# Mutating a minibinder against a Pseudomonas 3'-5' exoribonuclease

The target was a 3'-5' exoribonuclease from Pseudomonas, or possibly one domain of it: MPFAFLDTEFTSLTAHAKLVSLALVIPEGPEFYVELPQNWALADCTDFVVDIVLPQLEPAQYGMSVPEARDALWQFLSRFDEEIIVCCDAPLWDWEFFSQLAYRHGKWPANVRNAPRKSYDLIPDLAEAIAEEQVPHHALLDARLAAELYLAATRR

The starting design was this 66-residue minibinder: MKIKEALEIIKELREIFKDNKSEMEELDFLESIIESKDGKGDDEVDLKAFKYIKRLEAYAKLKKKR

The two are predicted to dock like this:
């Protein structure tokens, strides 16, 4: 069964967080990435997000409305015959954002486990591997990093 | 990172970001998550809190540079 490494960028670490971008990366497999430029406003963003996260976005290439992103996510997930297990660092945020996007017309994707796996359980040295200066703070690049660390841990 | 260490770092970050309303709001939220656990000062913070504290520490260093 494939693991899909989930990462998100969002406007702030608060109860008012709004999703900026979302990625799913399957190790040695396909990737999903979307940006949601109409889902947030500059006033929602912390200075960190404005200075570090937003300049890396490419909304002309990856920007979608929420309904378009939901449809694209469902199309991506439908490619898999096996159960997909979503892996993330922060169920309170990453999984919650994924869940809100993944529910489509009141239905959960049939081949996606409706419970996340913590990336820390799969990558024993994850905390040591996360040097803040090395983290890009881009959902796709951060998800790729997690997938690469997972492969390194399993190949040992 | 132990809860007591995280709270000390948050205290330092509050001084650095005292005039930054959005970062102060994040620090309030982080502290509430850490304190809402029924853990003692020697218990460890979860991975997300650890990563956000490190993120804010790195950002504080960038803001000190000119």
């Amino acid at each position: 069964m494939p693991f899909a490494f989930l990462d998100t960028e969002f406007t702030s670490l608060t109860a008012h967080a709004k999703l900026v971008s979302l990625a799913l990366v399957i190790p040695e497999g396909p990737e999903f990435y979307v940006e949601l430029p109409q889902n947030w406003a500059l006033a929602d963003c912390t200075d960190f997000v404005v200075d570090i996260v937003l300049p890396q976005l490419e909304p002309a290439q990856y920007g979608m409305s929420v309904p378009e992103a939901r449809d694209a996510l469902w199309q991506f997930l439908s490619r898999f015959d096996e159960e997909i297990i979503v892996c993330c660092d922060a169920p309170l945020w990453d999984w919650e954002f994924f869940s809100q996007l993944a529910y489509r017309h009141g239905k959960w994707p049939a081949n996606v486990r409706n419970a996340p796996r913590k990336s820390y359980d799969l990558i024993p040295d994850l905390a040591e591997a996360i040097a803040e200066e090395q983290v890009p703070h881009h959902a796709l690049l951060d998800a790729r990093l997690a997938a690469e660390l997972y492969l390194a841990a399993t190949r040992r | 990172m132990k809860i007591k260490e995280a709270l000390e770092i948050i205290k330092e970050l509050r001084e650095i970001f005292k005039d930054n309303k959005s970062e102060m709001e994040e620090l309030d939220f982080l502290e509430s998550i850490i304190e809402s656990k029924d853990g003692k000062g020697d218990d460890e913070v979860d991975l997300k809190a650890f990563k956000y504290i490190k993120r804010l520490e790195a950002y504080a260093k960038l803001k000190k540079k000119r």

Every structure and outcome here was predicted by computer, and none was tested in the laboratory.

Mutant 1. We begin in the binder's second helix, with Glu23 to Arg. The glutamate had made a hydrogen bond to the backbone of target Phe48. This mutant came out behind the starting design in the prediction. It could not be placed on the target with confidence, so we have no arginine contacts to interpret. A carboxylate accepts hydrogen bonds whereas arginine's side chain donates them, so the swap may have left a backbone NH without its partner.

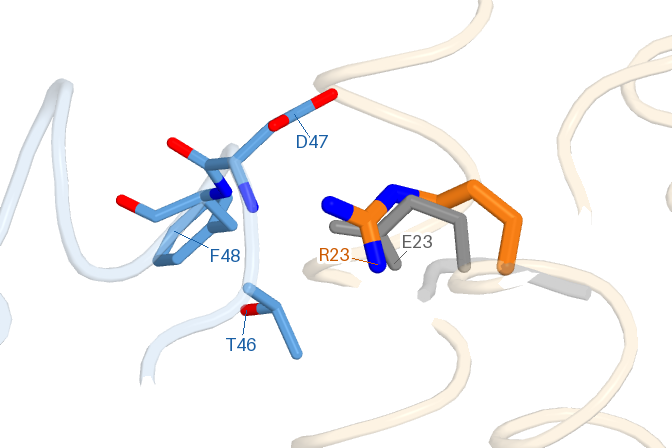
Binder Glu23 to Arg near target Thr46, Asp47 and Phe48, with the old side chain in gray, the new one in orange and the target's residues in blue. Each close-up shows one of several predicted models, with close polar atoms joined by dashes; the text counts only contacts that most of the models share.

Mutant 2. Next door in the same helix came Ser22 to Gly. The serine had rested against target Thr46. The mutation was predicted to stabilize the complex by a large margin, and this became the running best. Glycine only grazed Thr46, but its neighbor, binder Glu23, now lay against that threonine and gained a hydrogen bond to the backbone of target Asp47, despite coming close to the aspartate's negative charge. Removing a side chain probably let this part of the helix settle where Glu23 could do more.

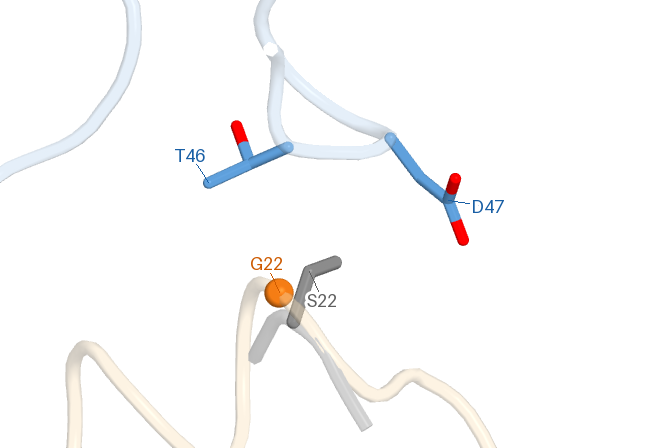
Binder Ser22 to Gly, shown with target Thr46 and Asp47.

Mutant 3. With Gly22 carried forward, we move to the binder's third helix and Lys61 to Ala. The lysine had just brushed target Glu133. The mutant scored about level with the running best and was not kept. Alanine made no lasting contact with the target, which suggests that so faint an encounter had contributed little, even between opposite charges.

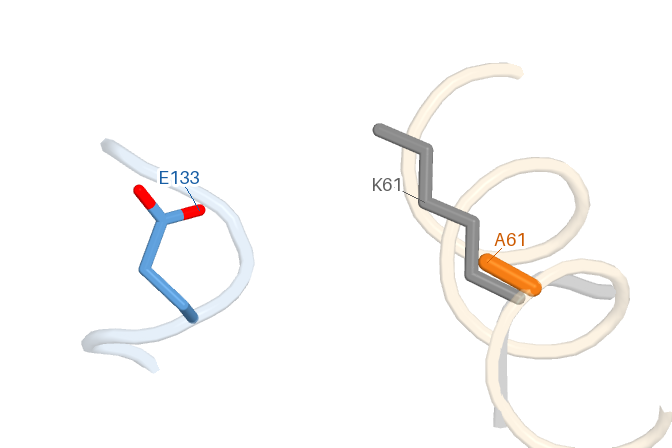
Binder Lys61 to Ala, shown with target Glu133.

Mutant 4. Earlier in that helix, the mutation was Leu47 to Ile. The binder's leucine had sat against target Asp89, Tyr120, Leu126 and Ala127. The change was expected neither to help nor to hurt, so leucine stayed. Isoleucine held on to Tyr120 alone. The contacts do not explain why losing the others cost so little, though keeping a hydrophobic group against the tyrosine may have been enough.

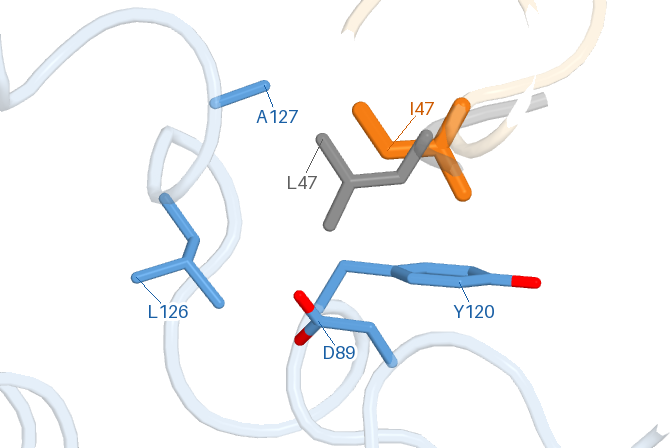
Binder Leu47 to Ile, among target Asp89, Tyr120, Leu126 and Ala127.

Mutant 5. Back in the second helix, we have Glu26 to Arg. This glutamate had lain against target Ser12, Leu13 and Thr46, with a hydrogen bond to the Leu13 backbone. The mutation was predicted to destabilize the complex severely and was dropped. No reliable binding position emerged. Arginine is longer, oppositely charged and unable to accept that hydrogen bond, and any of these could have made it a poor fit for this target loop.

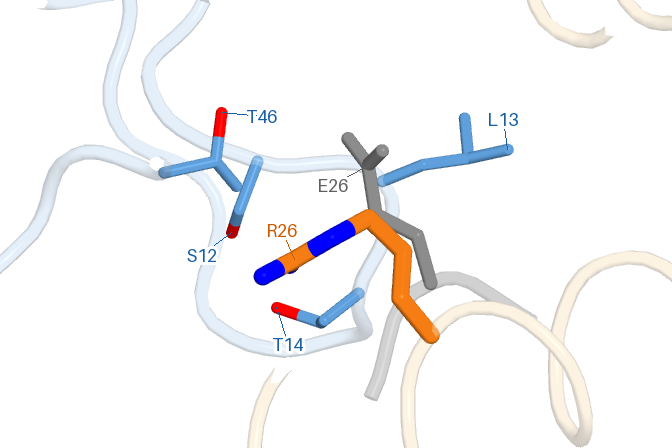
Binder Glu26 to Arg, beside target Ser12, Leu13, Thr14 and Thr46.

Mutant 6. Here Glu23 to Arg came up again, this time with Gly22 in place. The glutamate now touched target Thr46 and Asp47 and was hydrogen-bonded to the backbones of target Asp47 and Phe48. The mutant scored far below the running best, and its placement was once more uncertain. You might have thought that a positive charge would be welcome beside an aspartate. The likelier reading is that the backbone hydrogen bonds mattered more than the repulsion between the two acids.

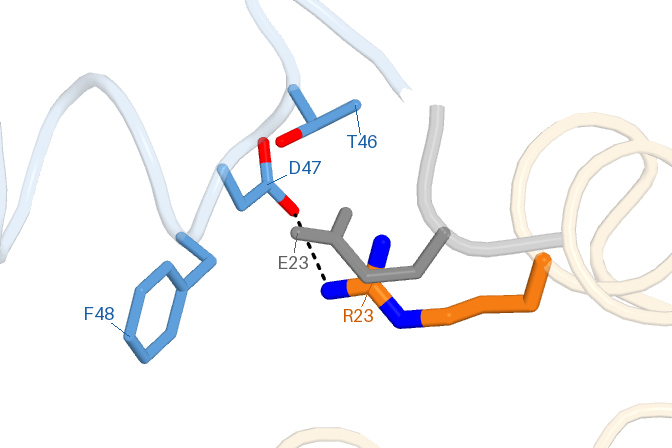
Binder Glu23 to Arg, drawn with target Thr46, Asp47 and Phe48.

Mutant 7. In the third helix, the next mutation was Arg55 to Phe. The arginine had formed a salt bridge with target Glu9 while lying against target Phe48 and His137. This was expected to hurt a great deal, and arginine was retained. The mutant's position on the target was too doubtful to give us contacts. Arginine can both stack on rings and complement an acidic surface, whereas phenylalanine offers only the stacking, in a stiffer shape, which plausibly accounts for the loss.

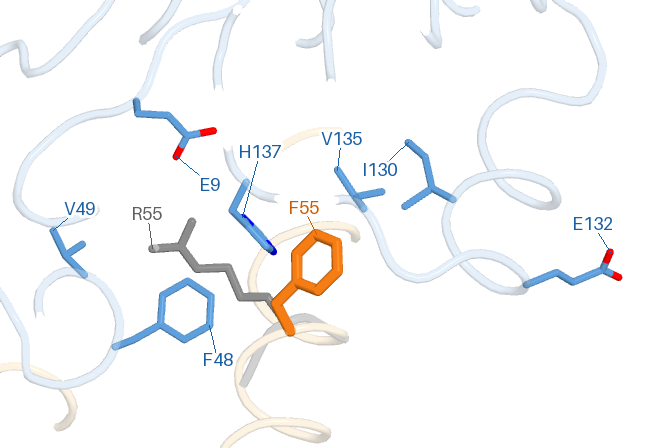
Binder Arg55 to Phe, with target Glu9, Phe48, Val49, Ile130, Glu132, Val135 and His137.

Mutant 8. This one combined Leu30 to Ile, in the second helix, with Phe50 to Ile, in the third. Leu30 had packed against target Leu13, and Phe50 had only skimmed target Ala127. The pair came out behind in the prediction and was set aside. Ile30 still met Leu13, but Ile50 had no persistent partner. Binder Tyr52 picked up target Trp93, while binder Leu47 lost target Asp89, Leu126 and Ala127. That hints at a shift of the third helix, but we cannot say which mutation was responsible.

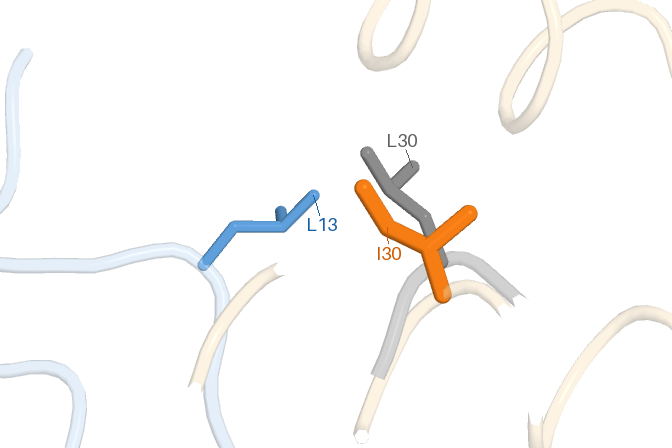
Binder Leu30 to Ile, shown with target Leu13.

Mutant 9. Then came Leu30 to Val alone, again at the contact with target Leu13. It scored well below the running best, a large loss, so leucine remained. Valine scarcely reached Leu13. Farther off, binder Arg55 lost its salt bridge to target Glu9, and binder Arg66 formed one with target Asp51. Valine is shorter than leucine and less comfortable in a helix, so it may have both loosened the packing and disturbed how the binder sat.

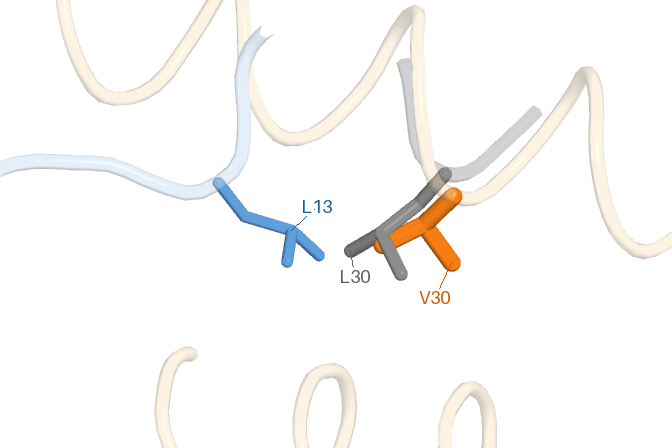
Binder Leu30 to Val, next to target Leu13.

Mutant 10. The mutations here were Glu23 to Ala and Leu30 to Ala. The glutamate had bonded to the backbones of target Asp47 and Phe48, and the leucine had leaned on target Leu13. Together they were predicted to destabilize the complex greatly, and neither was kept. The binder had no trustworthy placement. Losing a polar anchor and a hydrophobic contact from the same helix could explain that, although their shares cannot be separated.

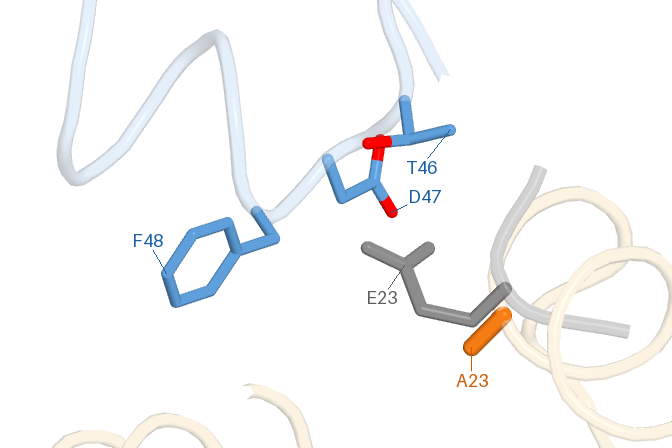
Binder Glu23 to Ala, shown with target Thr46, Asp47 and Phe48.

Mutant 11. We return to position 26 with Glu26 to Gln. Recall that the glutamate touched target Ser12, Leu13 and Thr46 and bonded to the Leu13 backbone. The prediction put this mutant behind the running best, which stayed as it was. Glutamine preserved the hydrogen bond and the packing on Leu13 and Thr46, but no longer rested on Ser12. Since the two side chains are nearly the same shape, the negative charge probably mattered, perhaps because a carboxylate is a stronger acceptor than an amide.

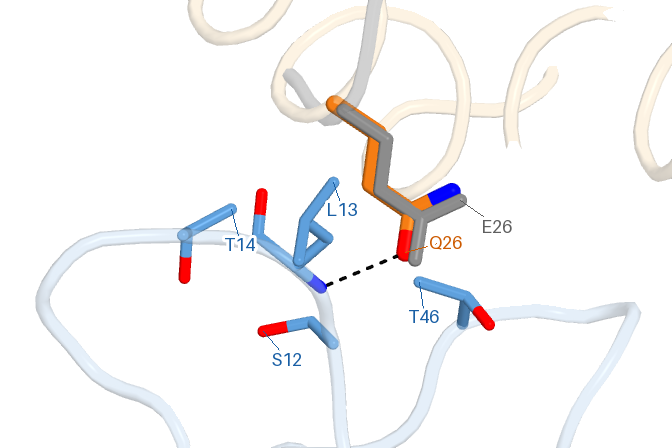
Binder Glu26 to Gln, beside target Ser12, Leu13, Thr14 and Thr46.

Mutant 12. Two neighbors in the binder's third helix changed together, Leu47 to Phe and Lys48 to Gln. The leucine had contacted target Asp89, Tyr120, Leu126 and Ala127, while the lysine had touched target Ala90 and formed a salt bridge with target Asp94. The combination was expected to help, and it became the running best. Phe47 kept the leucine's partners and added target Ile130. Gln48 gave up the salt bridge, lay along target Ala90, Pro91 and Leu92, and hydrogen-bonded to the Leu92 backbone. Nearby, binder Phe50, Lys51 and Tyr52 gained packing on target Ile130, Asp89 and Ala90, respectively. In exchange, binder Glu23 lost target Thr46, Leu30 lost target Leu13, and Arg55 lost its bridge to target Glu9. A closer fit of the third helix apparently outweighed those losses, but neither mutation can take the credit alone.

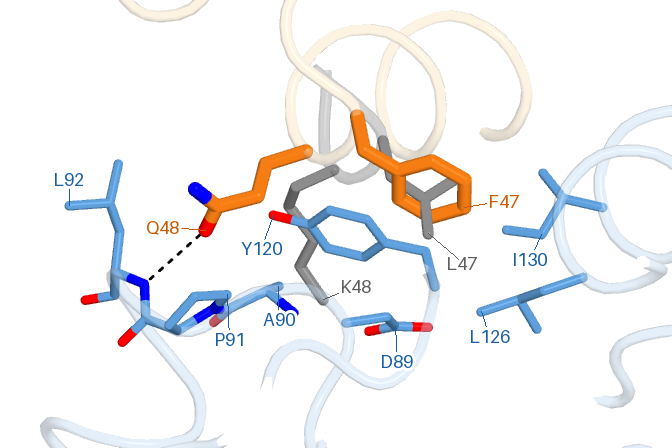
Binder Leu47 to Phe and Lys48 to Gln, with target Asp89, Ala90, Pro91, Leu92, Tyr120, Leu126 and Ile130.

Mutant 13. On the design carrying Gly22, Phe47 and Gln48, the next mutation was Ile33 to Val, in the second helix. The isoleucine had made only glancing contact with target Trp93. The prediction showed essentially no change, and isoleucine stayed. Valine did not stay in touch with the target, so this contact was probably marginal at that stage.

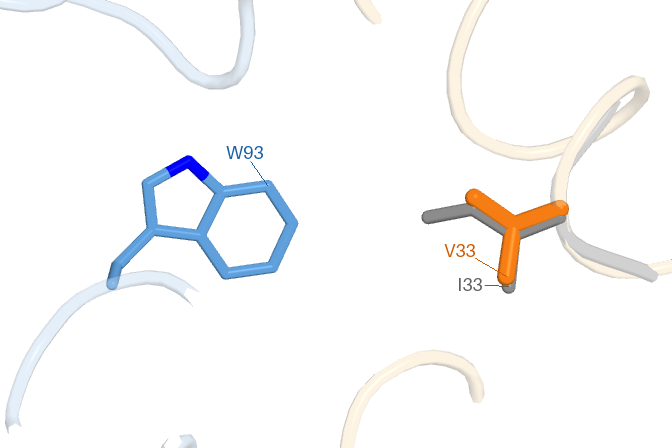
Binder Ile33 to Val, near target Trp93.

Mutant 14. Now consider Glu26 to Asp. In the running best, the glutamate lay against target Leu13 and Thr46 and bonded to the Leu13 backbone. This mutant came out ahead in the prediction and took over as the running best. Aspartate kept the hydrogen bond and the Leu13 packing, and traded Thr46 for target Ser12. Binder Leu30 regained Leu13, binder Ile33 reached target Leu92, and binder Gln48 met target Trp93. The same charge on a shorter side chain likely drew the helix closer, which also fits the poorer results for glutamine and arginine.

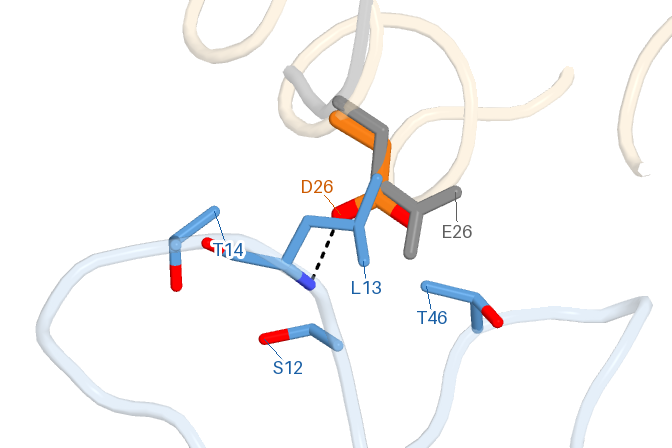
Binder Glu26 to Asp, beside target Ser12, Leu13, Thr14 and Thr46.

Mutant 15. With Asp26 carried forward, we turn to Asn20 to His, in the loop before the second helix. The asparagine had been hydrogen-bonded to target Asp47. The mutant scored neither above nor below the running best to any real degree, and was not adopted. Histidine bonded to the same aspartate, suggesting that either side chain could serve as the donor.

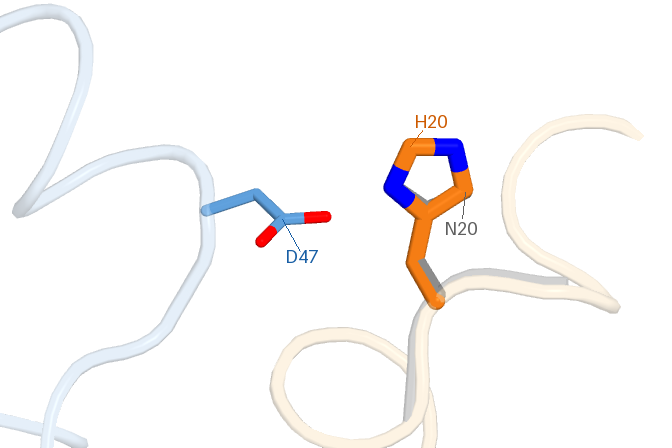
Binder Asn20 to His, shown with target Asp47.

Mutant 16. In the second helix, the mutation was Leu30 to Arg, where the leucine was again nestled against target Leu13. It was expected to hurt badly and was discarded. Arginine left Leu13 and merely grazed target Trp93. Binder Ile33 lost target Leu92, binder Gln48 lost its bond to that residue's backbone, and binder Phe50 lost target Ile130. A long, charged side chain in this hydrophobic spot seems to have unsettled both helices.

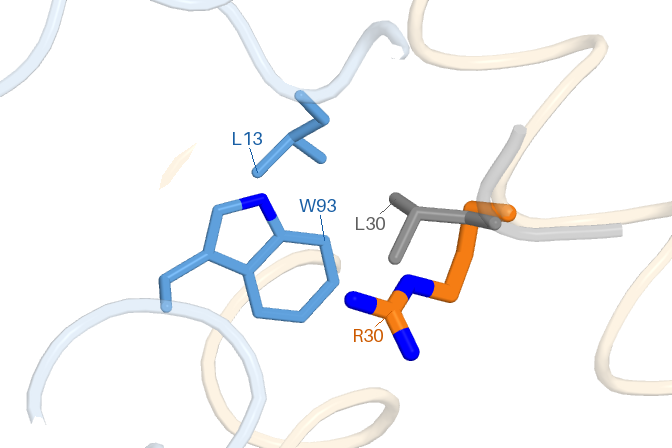
Binder Leu30 to Arg, with target Leu13 and Trp93.

The best design overall was therefore mutant 14, carrying Ser22 to Gly, Glu26 to Asp, Leu47 to Phe and Lys48 to Gln. It came out far ahead of the start, with a confidently predicted interface.

Its sequence was: MKIKEALEIIKELREIFKDNKGEMEDLDFLESIIESKDGKGDDEVDFQAFKYIKRLEAYAKLKKKR

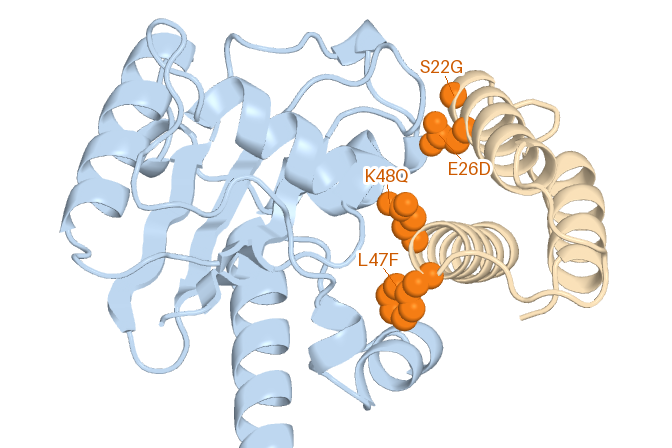
The whole final complex, with the target in pale blue, the binder in pale orange and the side chains that differ from the start as orange spheres.

So what did this target want from a binder? Along the binder's second helix, the predictions favored acidic side chains that could accept hydrogen bonds from the target's backbone: Glu23 at target Asp47 and Phe48, and the short Asp26 at target Leu13. They favored glycine over serine at position 22, and leucine at position 30 against Leu13. Binder Phe29, never varied, added packing on target Leu13, Thr14 and Trp93.

Along the third helix, they favored Phe47 and Gln48 as a pair, with the ring against target Tyr120, Leu126, Ala127 and Ile130 and the amide at the target Leu92 backbone. They also preferred arginine at position 55, against target Phe48 and His137. Binder Lys51 bridged to target Asp7 and Asp89, Tyr52 lay against target Phe10, Leu13, Ala90 and Trp93, and Tyr59 bonded to target Asp47 and Asp51, though none of these was tested by mutation. Binder positions 20, 33 and 61 tolerated the substitutions tried.

The changes to avoid, according to the predictions, were arginine at binder positions 23, 26 or 30, a neutral amide at 26, valine at 30 and phenylalanine at 55.